Researcher: How does a binder grip a surface where oily side chains lie among charged ones? The target is a bacterial DNA-binding transcriptional regulator with an XRE-family helix-turn-helix domain.

Its sequence: MDDIALYEAAKAADDGNRIPAEVLYATLDGAHRIKAWRNYRKLTLQALADSAGISKAFLSQIENGKRTGTIAVLSALARALDVPVDLLAE

The starting minibinder: MSRRRRRKRRALRKLRKIIKEIFEGDPELEALYEKVHSPGFTIEELIIEFIFVLGLALPILIVRYGKNSPKTRKIREEPEKAREEFRRSL

This is the structural model for those sequences.
């Protein structure tokens, strides 16, 4: 596949969800996506937990991969981070 | 995470590693990729941008070091696996 064809195929597959390079690089380096977005928004763990209506301990467990947030929890975090929930729901 | 998304992340990780290994500490090469910043990218856009930047760097390395130097061979050869993996993810 030549470069023009690769570009066109990539553009067709692109879902339009833009992610700041800082966030994407952090997740490639192993950070949990919620932590990467929280750091990008310059929020403390406590501030994000308060905004999402969950305990700091629970958010810490999610960010460390020890617990998986429900759709309701992920939606609250998405609103608090001002990102589409699709970017957190993995 | 979907198989296609995992392939794209793996391709991006490989390309980023090659760019860091070859470009870091080299002002002319670093200038080629400094445009990879906010406001943000889809992952497909970022992968394509890195492929393009590596293509721009290749002739520079050939002029500096010759077409058979370790650096020139690395930038010519190592991205191909990432490029193919990305193609398969589309």
């Amino acid at each position: 596949m030549d470069d023009i064809a690769l570009y066109e195929a990539a553009k067709a597959a692109d879902d339009g969800n833009r992610i700041p390079a800082e966030v994407l690089y952090a997740t490639l380096d192993g950070a949990h996506r919620i932590k990467a977005w929280r750091n990008y928004r310059k929020l403390t763990l406590q501030a994000l937990a308060d905004s999402a209506g969950i305990s700091k301990a629970f958010l810490s467990q999610i960010e460390n991969g020890k617990r998986t947030g429900t759709i309701a929890v992920l939606s609250a975090l998405a609103r608090a981070l001002d990102v589409p929930v699709d970017l957190l729901a993995e | 995470m979907s198989r296609r998304r995992r392939r794209k992340r793996r391709a991006l990780r490989k390309l980023r590693k090659i760019i860091k290994e070859i470009f870091e500490g080299d002002p002319e090469l670093e200038a080629l990729y400094e445009k990879v910043h906010s406001p943000g990218f889809t992952i497909e856009e970022l992968i394509i941008e890195f492929i393009f930047v590596l293509g721009l760097a290749l002739p520079i390395l050939i002029v500096r070091y010759g077409k058979n130097s370790p650096k020139t061979r690395k930038i010519r050869e190592e991205p191909e696996k990432a490029r193919e993996e990305f193609r398969r993810s589309l």

Modeller: It has to cover the nonpolar patches while giving nearby charges partners or access to water. Every structure and binding outcome here is predicted by a model, not measured in an assay.

Researcher: The binder's Arg9 hydrogen-bonds to target Thr27 and touches Leu28, while its Arg87 rests on target Met1 and Leu6. Does changing Arg9 to Thr and Arg87 to Phe strengthen binding?

Modeller: No, predicted binding weakens, and the complex has no reliable arrangement. Either lost arginine could be responsible.

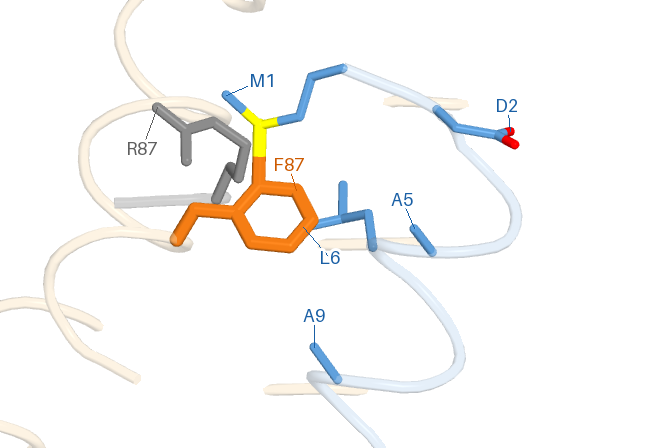
Arg87 to Phe near target Met1, Leu6 and Ala9, with the old side chain gray, the new one orange and target residues blue. In every panel, a dashed line is a polar contact in that particular model; some don't hold up in repeat predictions, and the text doesn't count them.

Researcher: Arg16 lies against target Tyr25 and forms a salt bridge with Asp29. Phe41 makes a backbone hydrogen bond with target Ile19. Would Arg16 to Leu with Phe41 to Ile be preferred?

Modeller: No, the parent sequence, our best so far, is predicted to bind far better. The mutant's placement is uncertain. Leucine cannot pair with Asp29, though either replacement may matter.

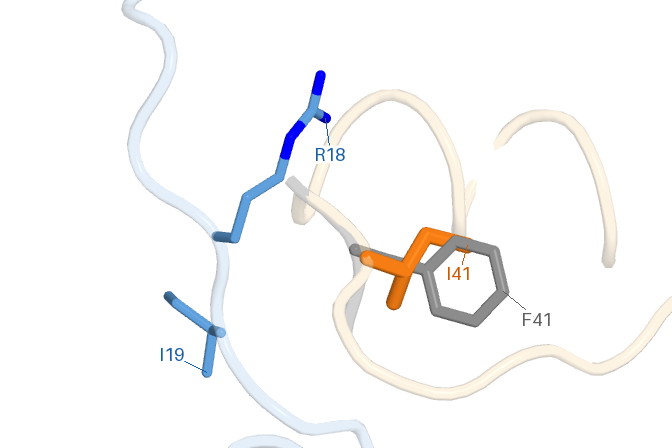
Phe41 to Ile beside target Arg18 and Ile19.

Researcher: Pro39 has no consistent target contact, and Glu44 touches the like-charged target Asp14. Imagine Pro39 to Val with Glu44 to Leu. How does affinity compare?

Modeller: It is predicted to be much lower, with no dependable binding geometry. Any relief from repulsion is apparently outweighed, perhaps by losing proline's hold on the loop.

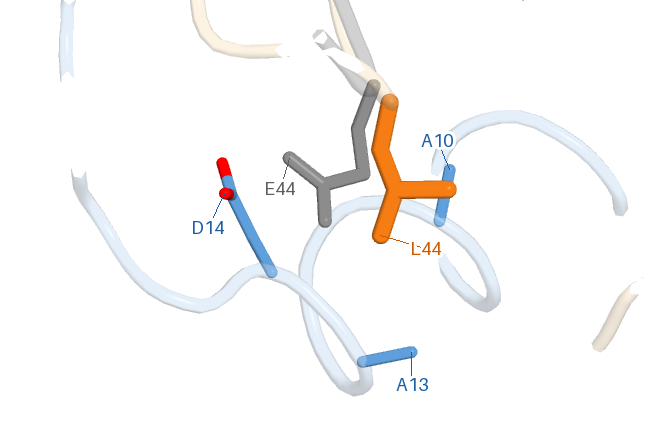
Glu44 to Leu near target Ala10, Ala13 and Asp14.

Researcher: Phe86 covers target Leu6 and Ala10. Is Phe86 to Asp bad news for binding?

Modeller: Yes, very bad in the prediction, and the binder finds no convincing position. A small, charged group is probably a poor cover for that nonpolar patch.

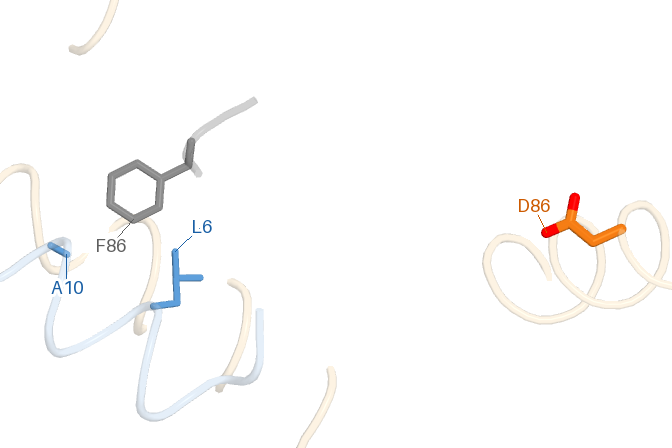
Phe86 to Asp, overlaid on the earlier design's pose, with target Leu6 and Ala10.

Researcher: Arg5 makes no lasting contact, while Arg16 meets target Tyr25 and Asp29. Is a mutant with Arg5 to Gln and Arg16 to Phe a poorer binder?

Modeller: Yes, it is predicted to be poorer, and how it docks is unclear. Like leucine, phenylalanine offers Asp29 no polar partner, which may contribute.

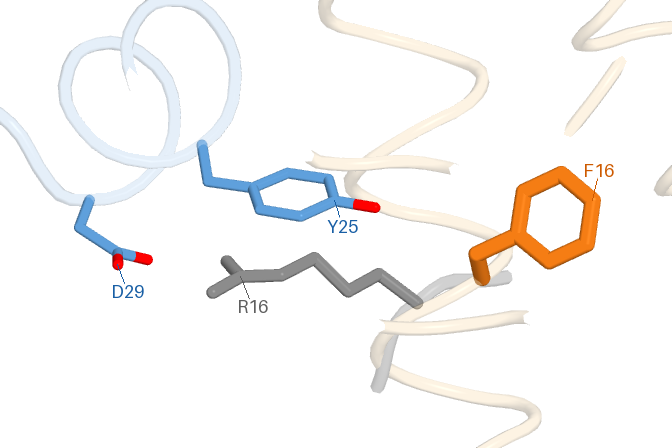
Arg16 to Phe, overlaid on the earlier design's pose, with target Tyr25 and Asp29.

Researcher: Thr42 hydrogen-bonds to target Asp14 and touches Gly16, and Glu44 also adjoins Asp14. Does Thr42 to Arg with Glu44 to Val strengthen binding?

Modeller: No, modelled binding gets weaker, without a trustworthy pose. The charges look better matched, but arginine may be too bulky to stand in for a small hydroxyl side chain.

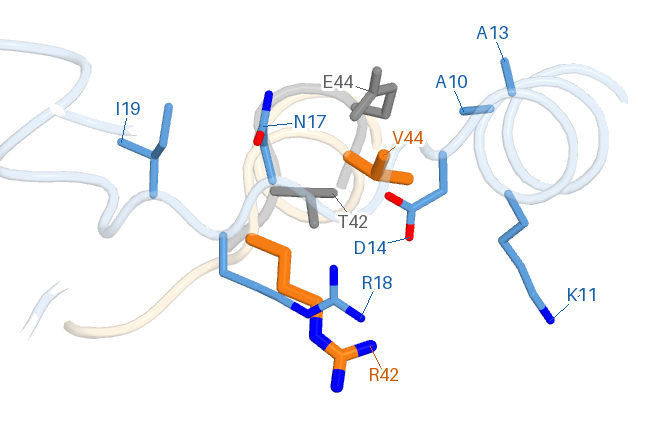
Thr42 to Arg and Glu44 to Val near target Ala10, Asp14 and Arg18.

Researcher: Gly40 hydrogen-bonds through its backbone to target Arg18. Would Gly40 to Glu be preferred?

Modeller: Yes, it is predicted to bind far better and becomes the parent sequence. Glu40 keeps that bond, lies along Arg18 and forms a salt bridge with it, which plausibly anchors the loop. Binder Pro39 gains a backbone bond to target Ala21 and binder Lys20 pairs with target Asp29, although Arg9 loses its earlier contacts.

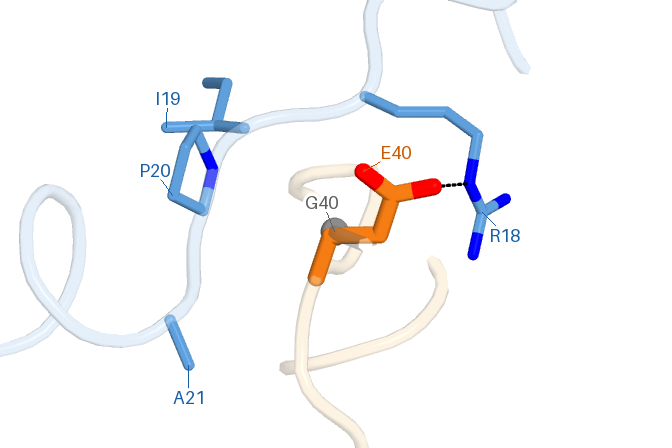
Gly40 to Glu beside target Arg18, Ile19, Pro20 and Ala21.

Researcher: Arg16 now touches target Tyr25 and Leu28 and pairs with Asp29. Thr42 bonds to target Asp14 and touches Gly16 and Arg18. How would Arg16 to Tyr with Thr42 to Ser compare?

Modeller: Predicted affinity is higher, so both carry forward. Tyr16 keeps the packing and hydrogen-bonds to Asp29, which leucine and phenylalanine side chains cannot do. Ser42 keeps only the Asp14 bond, and Glu40 loses its backbone bond and salt bridge to Arg18. Tyrosine's ring and hydroxyl seem well suited, but neither replacement can take sole credit.

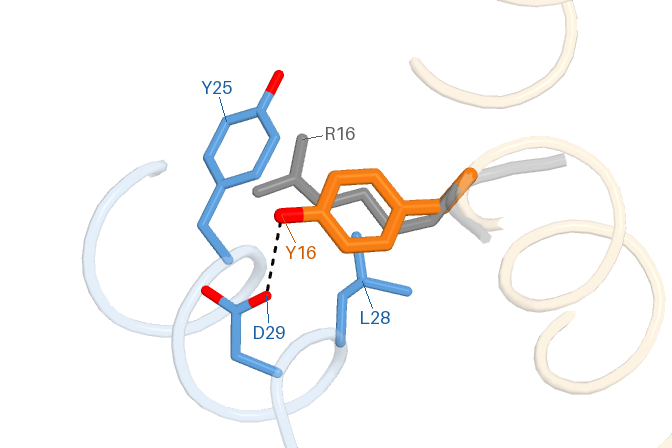
Arg16 to Tyr with target Tyr25, Leu28 and Asp29.

Researcher: Ile60 has no regular target contact, and Arg87 touches target Met1 and Leu6. Is Ile60 to Val with Arg87 to Leu bad news?

Modeller: Yes, predicted binding falls. Val60 remains out of contact, while Leu87 keeps Leu6 but loses Met1, and binder Leu90 slips off target Ala10. Arginine's reach may matter here.

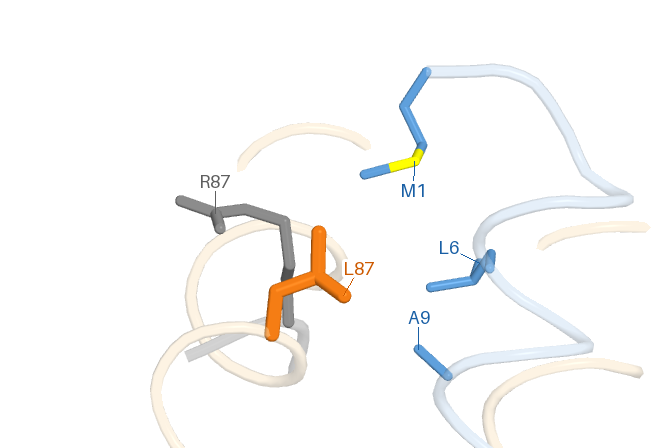
Arg87 to Leu near target Met1, Leu6 and Ala9.

Researcher: Gly55, in the binder's third helix, makes no stable target contact. Does Gly55 to Ala give a poorer binder?

Modeller: No, the prediction is about equivalent, and the parent sequence stays. Alanine generally favors helices, but it adds no contact here.

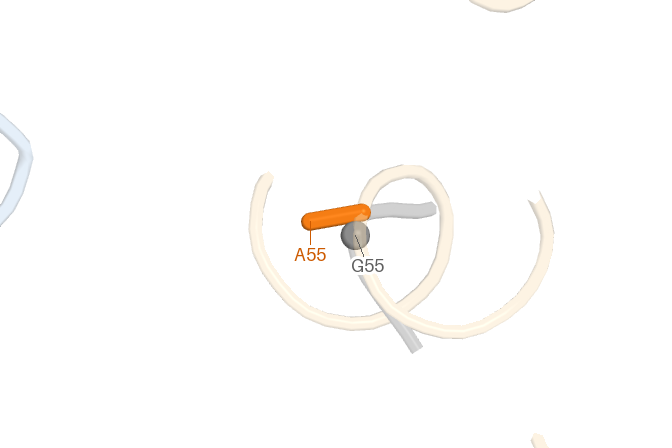
Gly55 to Ala, with no target residue close enough to draw.

Researcher: Leu46 grazes target Leu24, Tyr25 and Leu28, and Arg87 rests on target Met1 and Leu6. Does Leu46 to Glu with Arg87 to Lys strengthen binding?

Modeller: No, it is predicted to be much weaker. Glu46 touches Leu24 and hydrogen-bonds to Tyr25, but that may not repay the cost of putting a charge among nonpolar groups. Lys87 keeps Leu6 and loses Met1, so the blame could be shared.

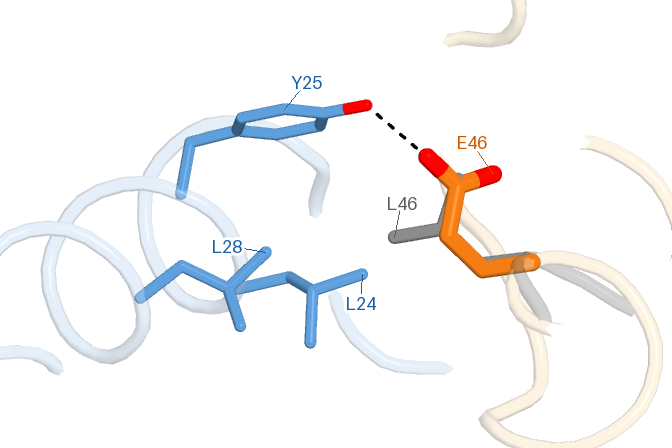
Leu46 to Glu among target Leu24, Tyr25 and Leu28.

Researcher: Ser42 hydrogen-bonds to target Asp14. Would Ser42 to Phe be preferred?

Modeller: No, the parent sequence is expected to bind far better. Phe42 presses against target Ala10, Asp14 and Arg18, but the hydrogen bond is gone, and binder Ile48 loses Ala10. Together with the arginine mutant, this suggests the position needs a small hydroxyl side chain.

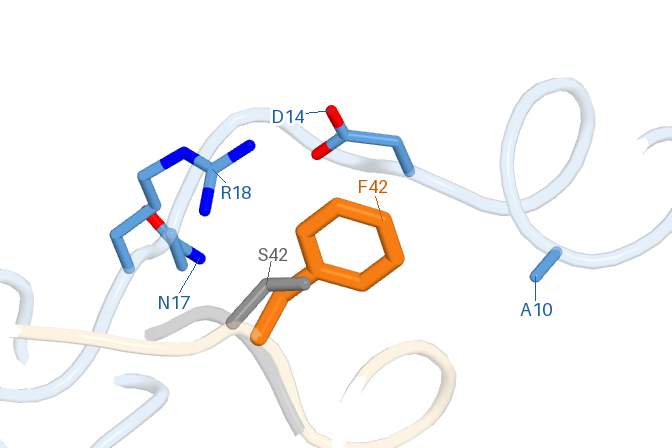
Ser42 to Phe near target Ala10, Asp14, Asn17 and Arg18.

Researcher: Arg83 forms a salt bridge with target Asp3, and Phe86 covers target Leu6 and Ala10. Imagine Arg83 to Lys with Phe86 to Asn. What happens to affinity?

Modeller: It is predicted to drop. Lys83 keeps the salt bridge and touches Leu6, but Asn86 only brushes Ala10, and binder Leu90 leaves target Ala9 and Ala10. As with aspartate, losing the ring is the likely cost.

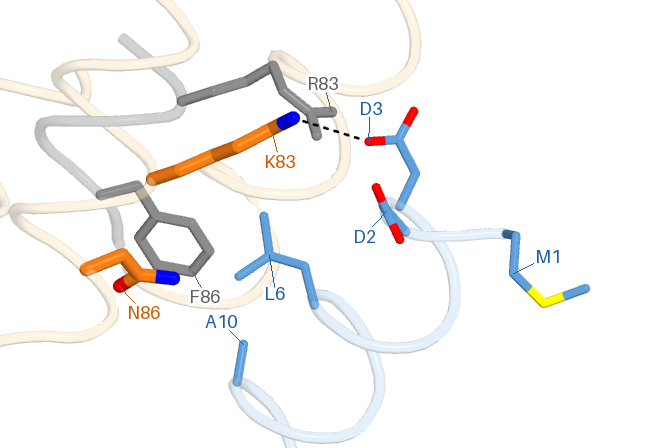
Arg83 to Lys and Phe86 to Asn near target Asp3, Leu6 and Ala10.

Researcher: Phe23 has no persistent target contact, while Ile48 sits against target Leu6, Tyr7 and Ala10. Is Phe23 to Val with Ile48 to Met bad news?

Modeller: No, predicted binding improves, and both join the parent sequence. Val23 stays out of contact and Met48 meets the same residues. Binder Phe52 now reaches Tyr7, and Glu40 regains its salt bridge with target Arg18. Flexible methionine may fit the patch better, though Val23 could act indirectly.

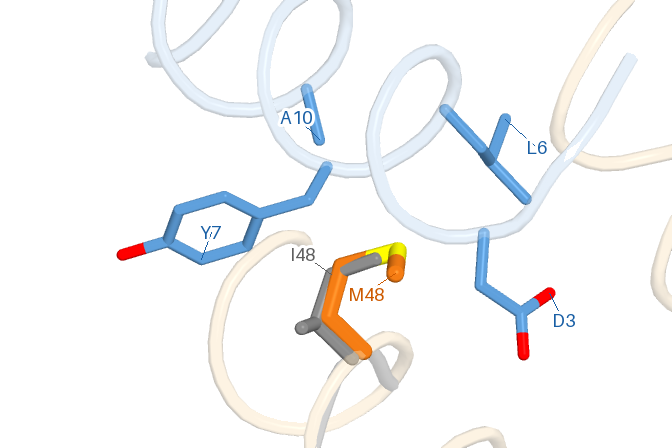
Ile48 to Met with target Asp3, Leu6, Tyr7 and Ala10.

Researcher: His37, in a binder loop, has no firm target contact. Does His37 to Gln make a poorer binder?

Modeller: No, it is modelled as about equivalent and is not kept. Gln37 and binder Tyr33 both touch and hydrogen-bond to target Tyr25. However, binder Phe52 leaves target Tyr7 and binder Arg9 loses a salt bridge with target Glu90, so gains and losses may cancel.

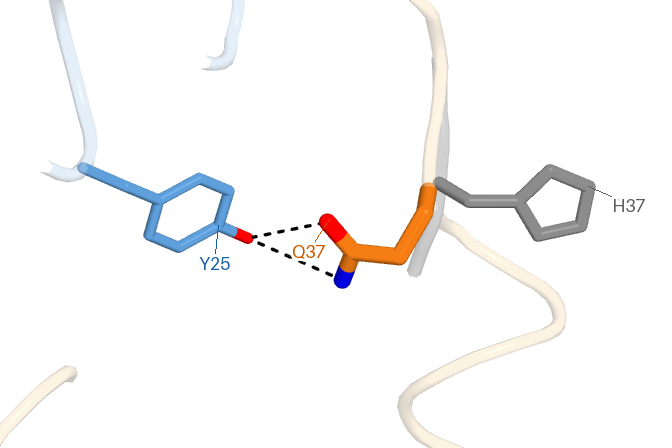
His37 to Gln beside target Tyr25.

Researcher: Neither Leu15, in the first helix, nor Ser69, in a loop, steadily touches the target. Does Leu15 to Ala with Ser69 to His strengthen binding?

Modeller: No, predicted binding is much weaker. Neither new residue makes contact, yet binder Arg83 and Arg87 lose target Met1, and Phe52 loses target Tyr7. The binder's own packing may be disturbed, but the contacts do not establish a cause.

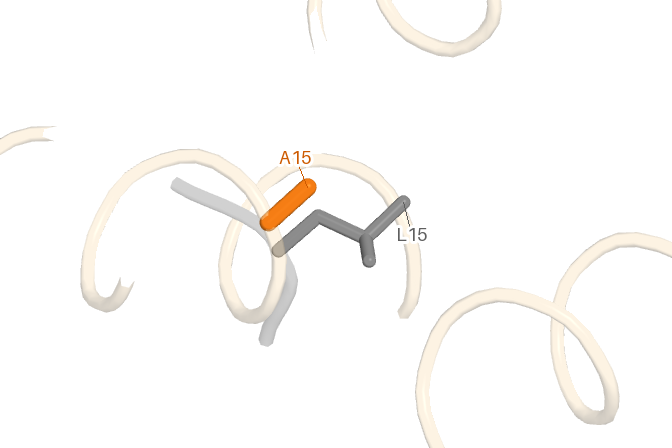
Leu15 to Ala, with no target residue close enough to draw.

Researcher: Ile62, in the third helix, also lacks a regular target contact. Would Ile62 to Glu be preferred?

Modeller: No, neither is predicted to bind better, so the parent sequence stands. Glu62 stays clear of the target, which probably explains the tolerance.

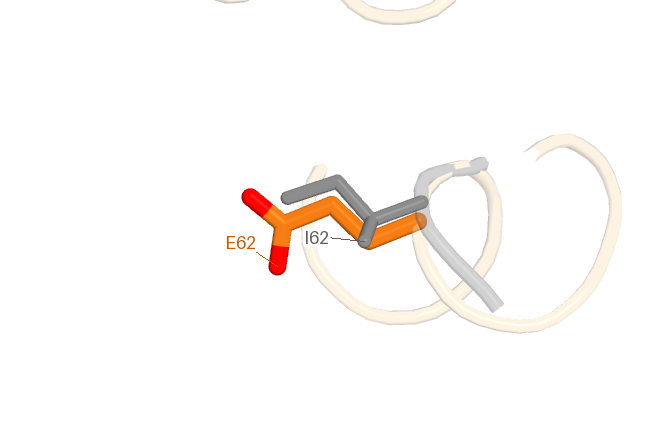
Ile62 to Glu, with no target residue close enough to draw.

Researcher: Which design comes out best overall?

Modeller: The one carrying Arg16 to Tyr, Phe23 to Val, Gly40 to Glu, Thr42 to Ser and Ile48 to Met. It is predicted to bind far better than the start, with a confidently modelled interface.

Its sequence: MSRRRRRKRRALRKLYKIIKEIVEGDPELEALYEKVHSPEFSIEELIMEFIFVLGLALPILIVRYGKNSPKTRKIREEPEKAREEFRRSL

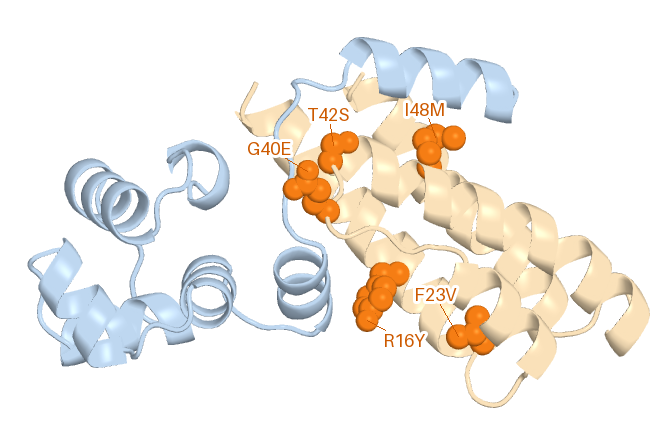
The final complex, with the target pale blue, the binder pale orange and side chains that differ from the start as orange spheres.

Researcher: What does this target want from a binder?

Modeller: The predictions favor a loop that makes backbone bonds to target Ile19 and Ala21, with binder Glu40 facing target Arg18 and a small hydroxyl side chain at position 42 bonding to target Asp14.

They also favor nonpolar cover on either side. Binder Met48, Phe52, Phe86 and Leu90 cover the target's Leu6, Tyr7 and neighboring alanines, while binder Leu12, Leu46 and Phe50 meet target Leu24, Tyr25 and Leu28. Binder position 16 seems to need both packing and a polar partner for target Asp29, as tyrosine provides. Binder Arg83 and Arg87 appear worth keeping near target Asp3 and Met1.

The predictions argue against bulk at binder position 42, small polar residues at 86 and, less certainly, charge at 46. Mutants that remove Glu44 also fare badly despite its acidic neighbor, though each carries a second replacement. Even residues outside the interface cannot be assumed free to change.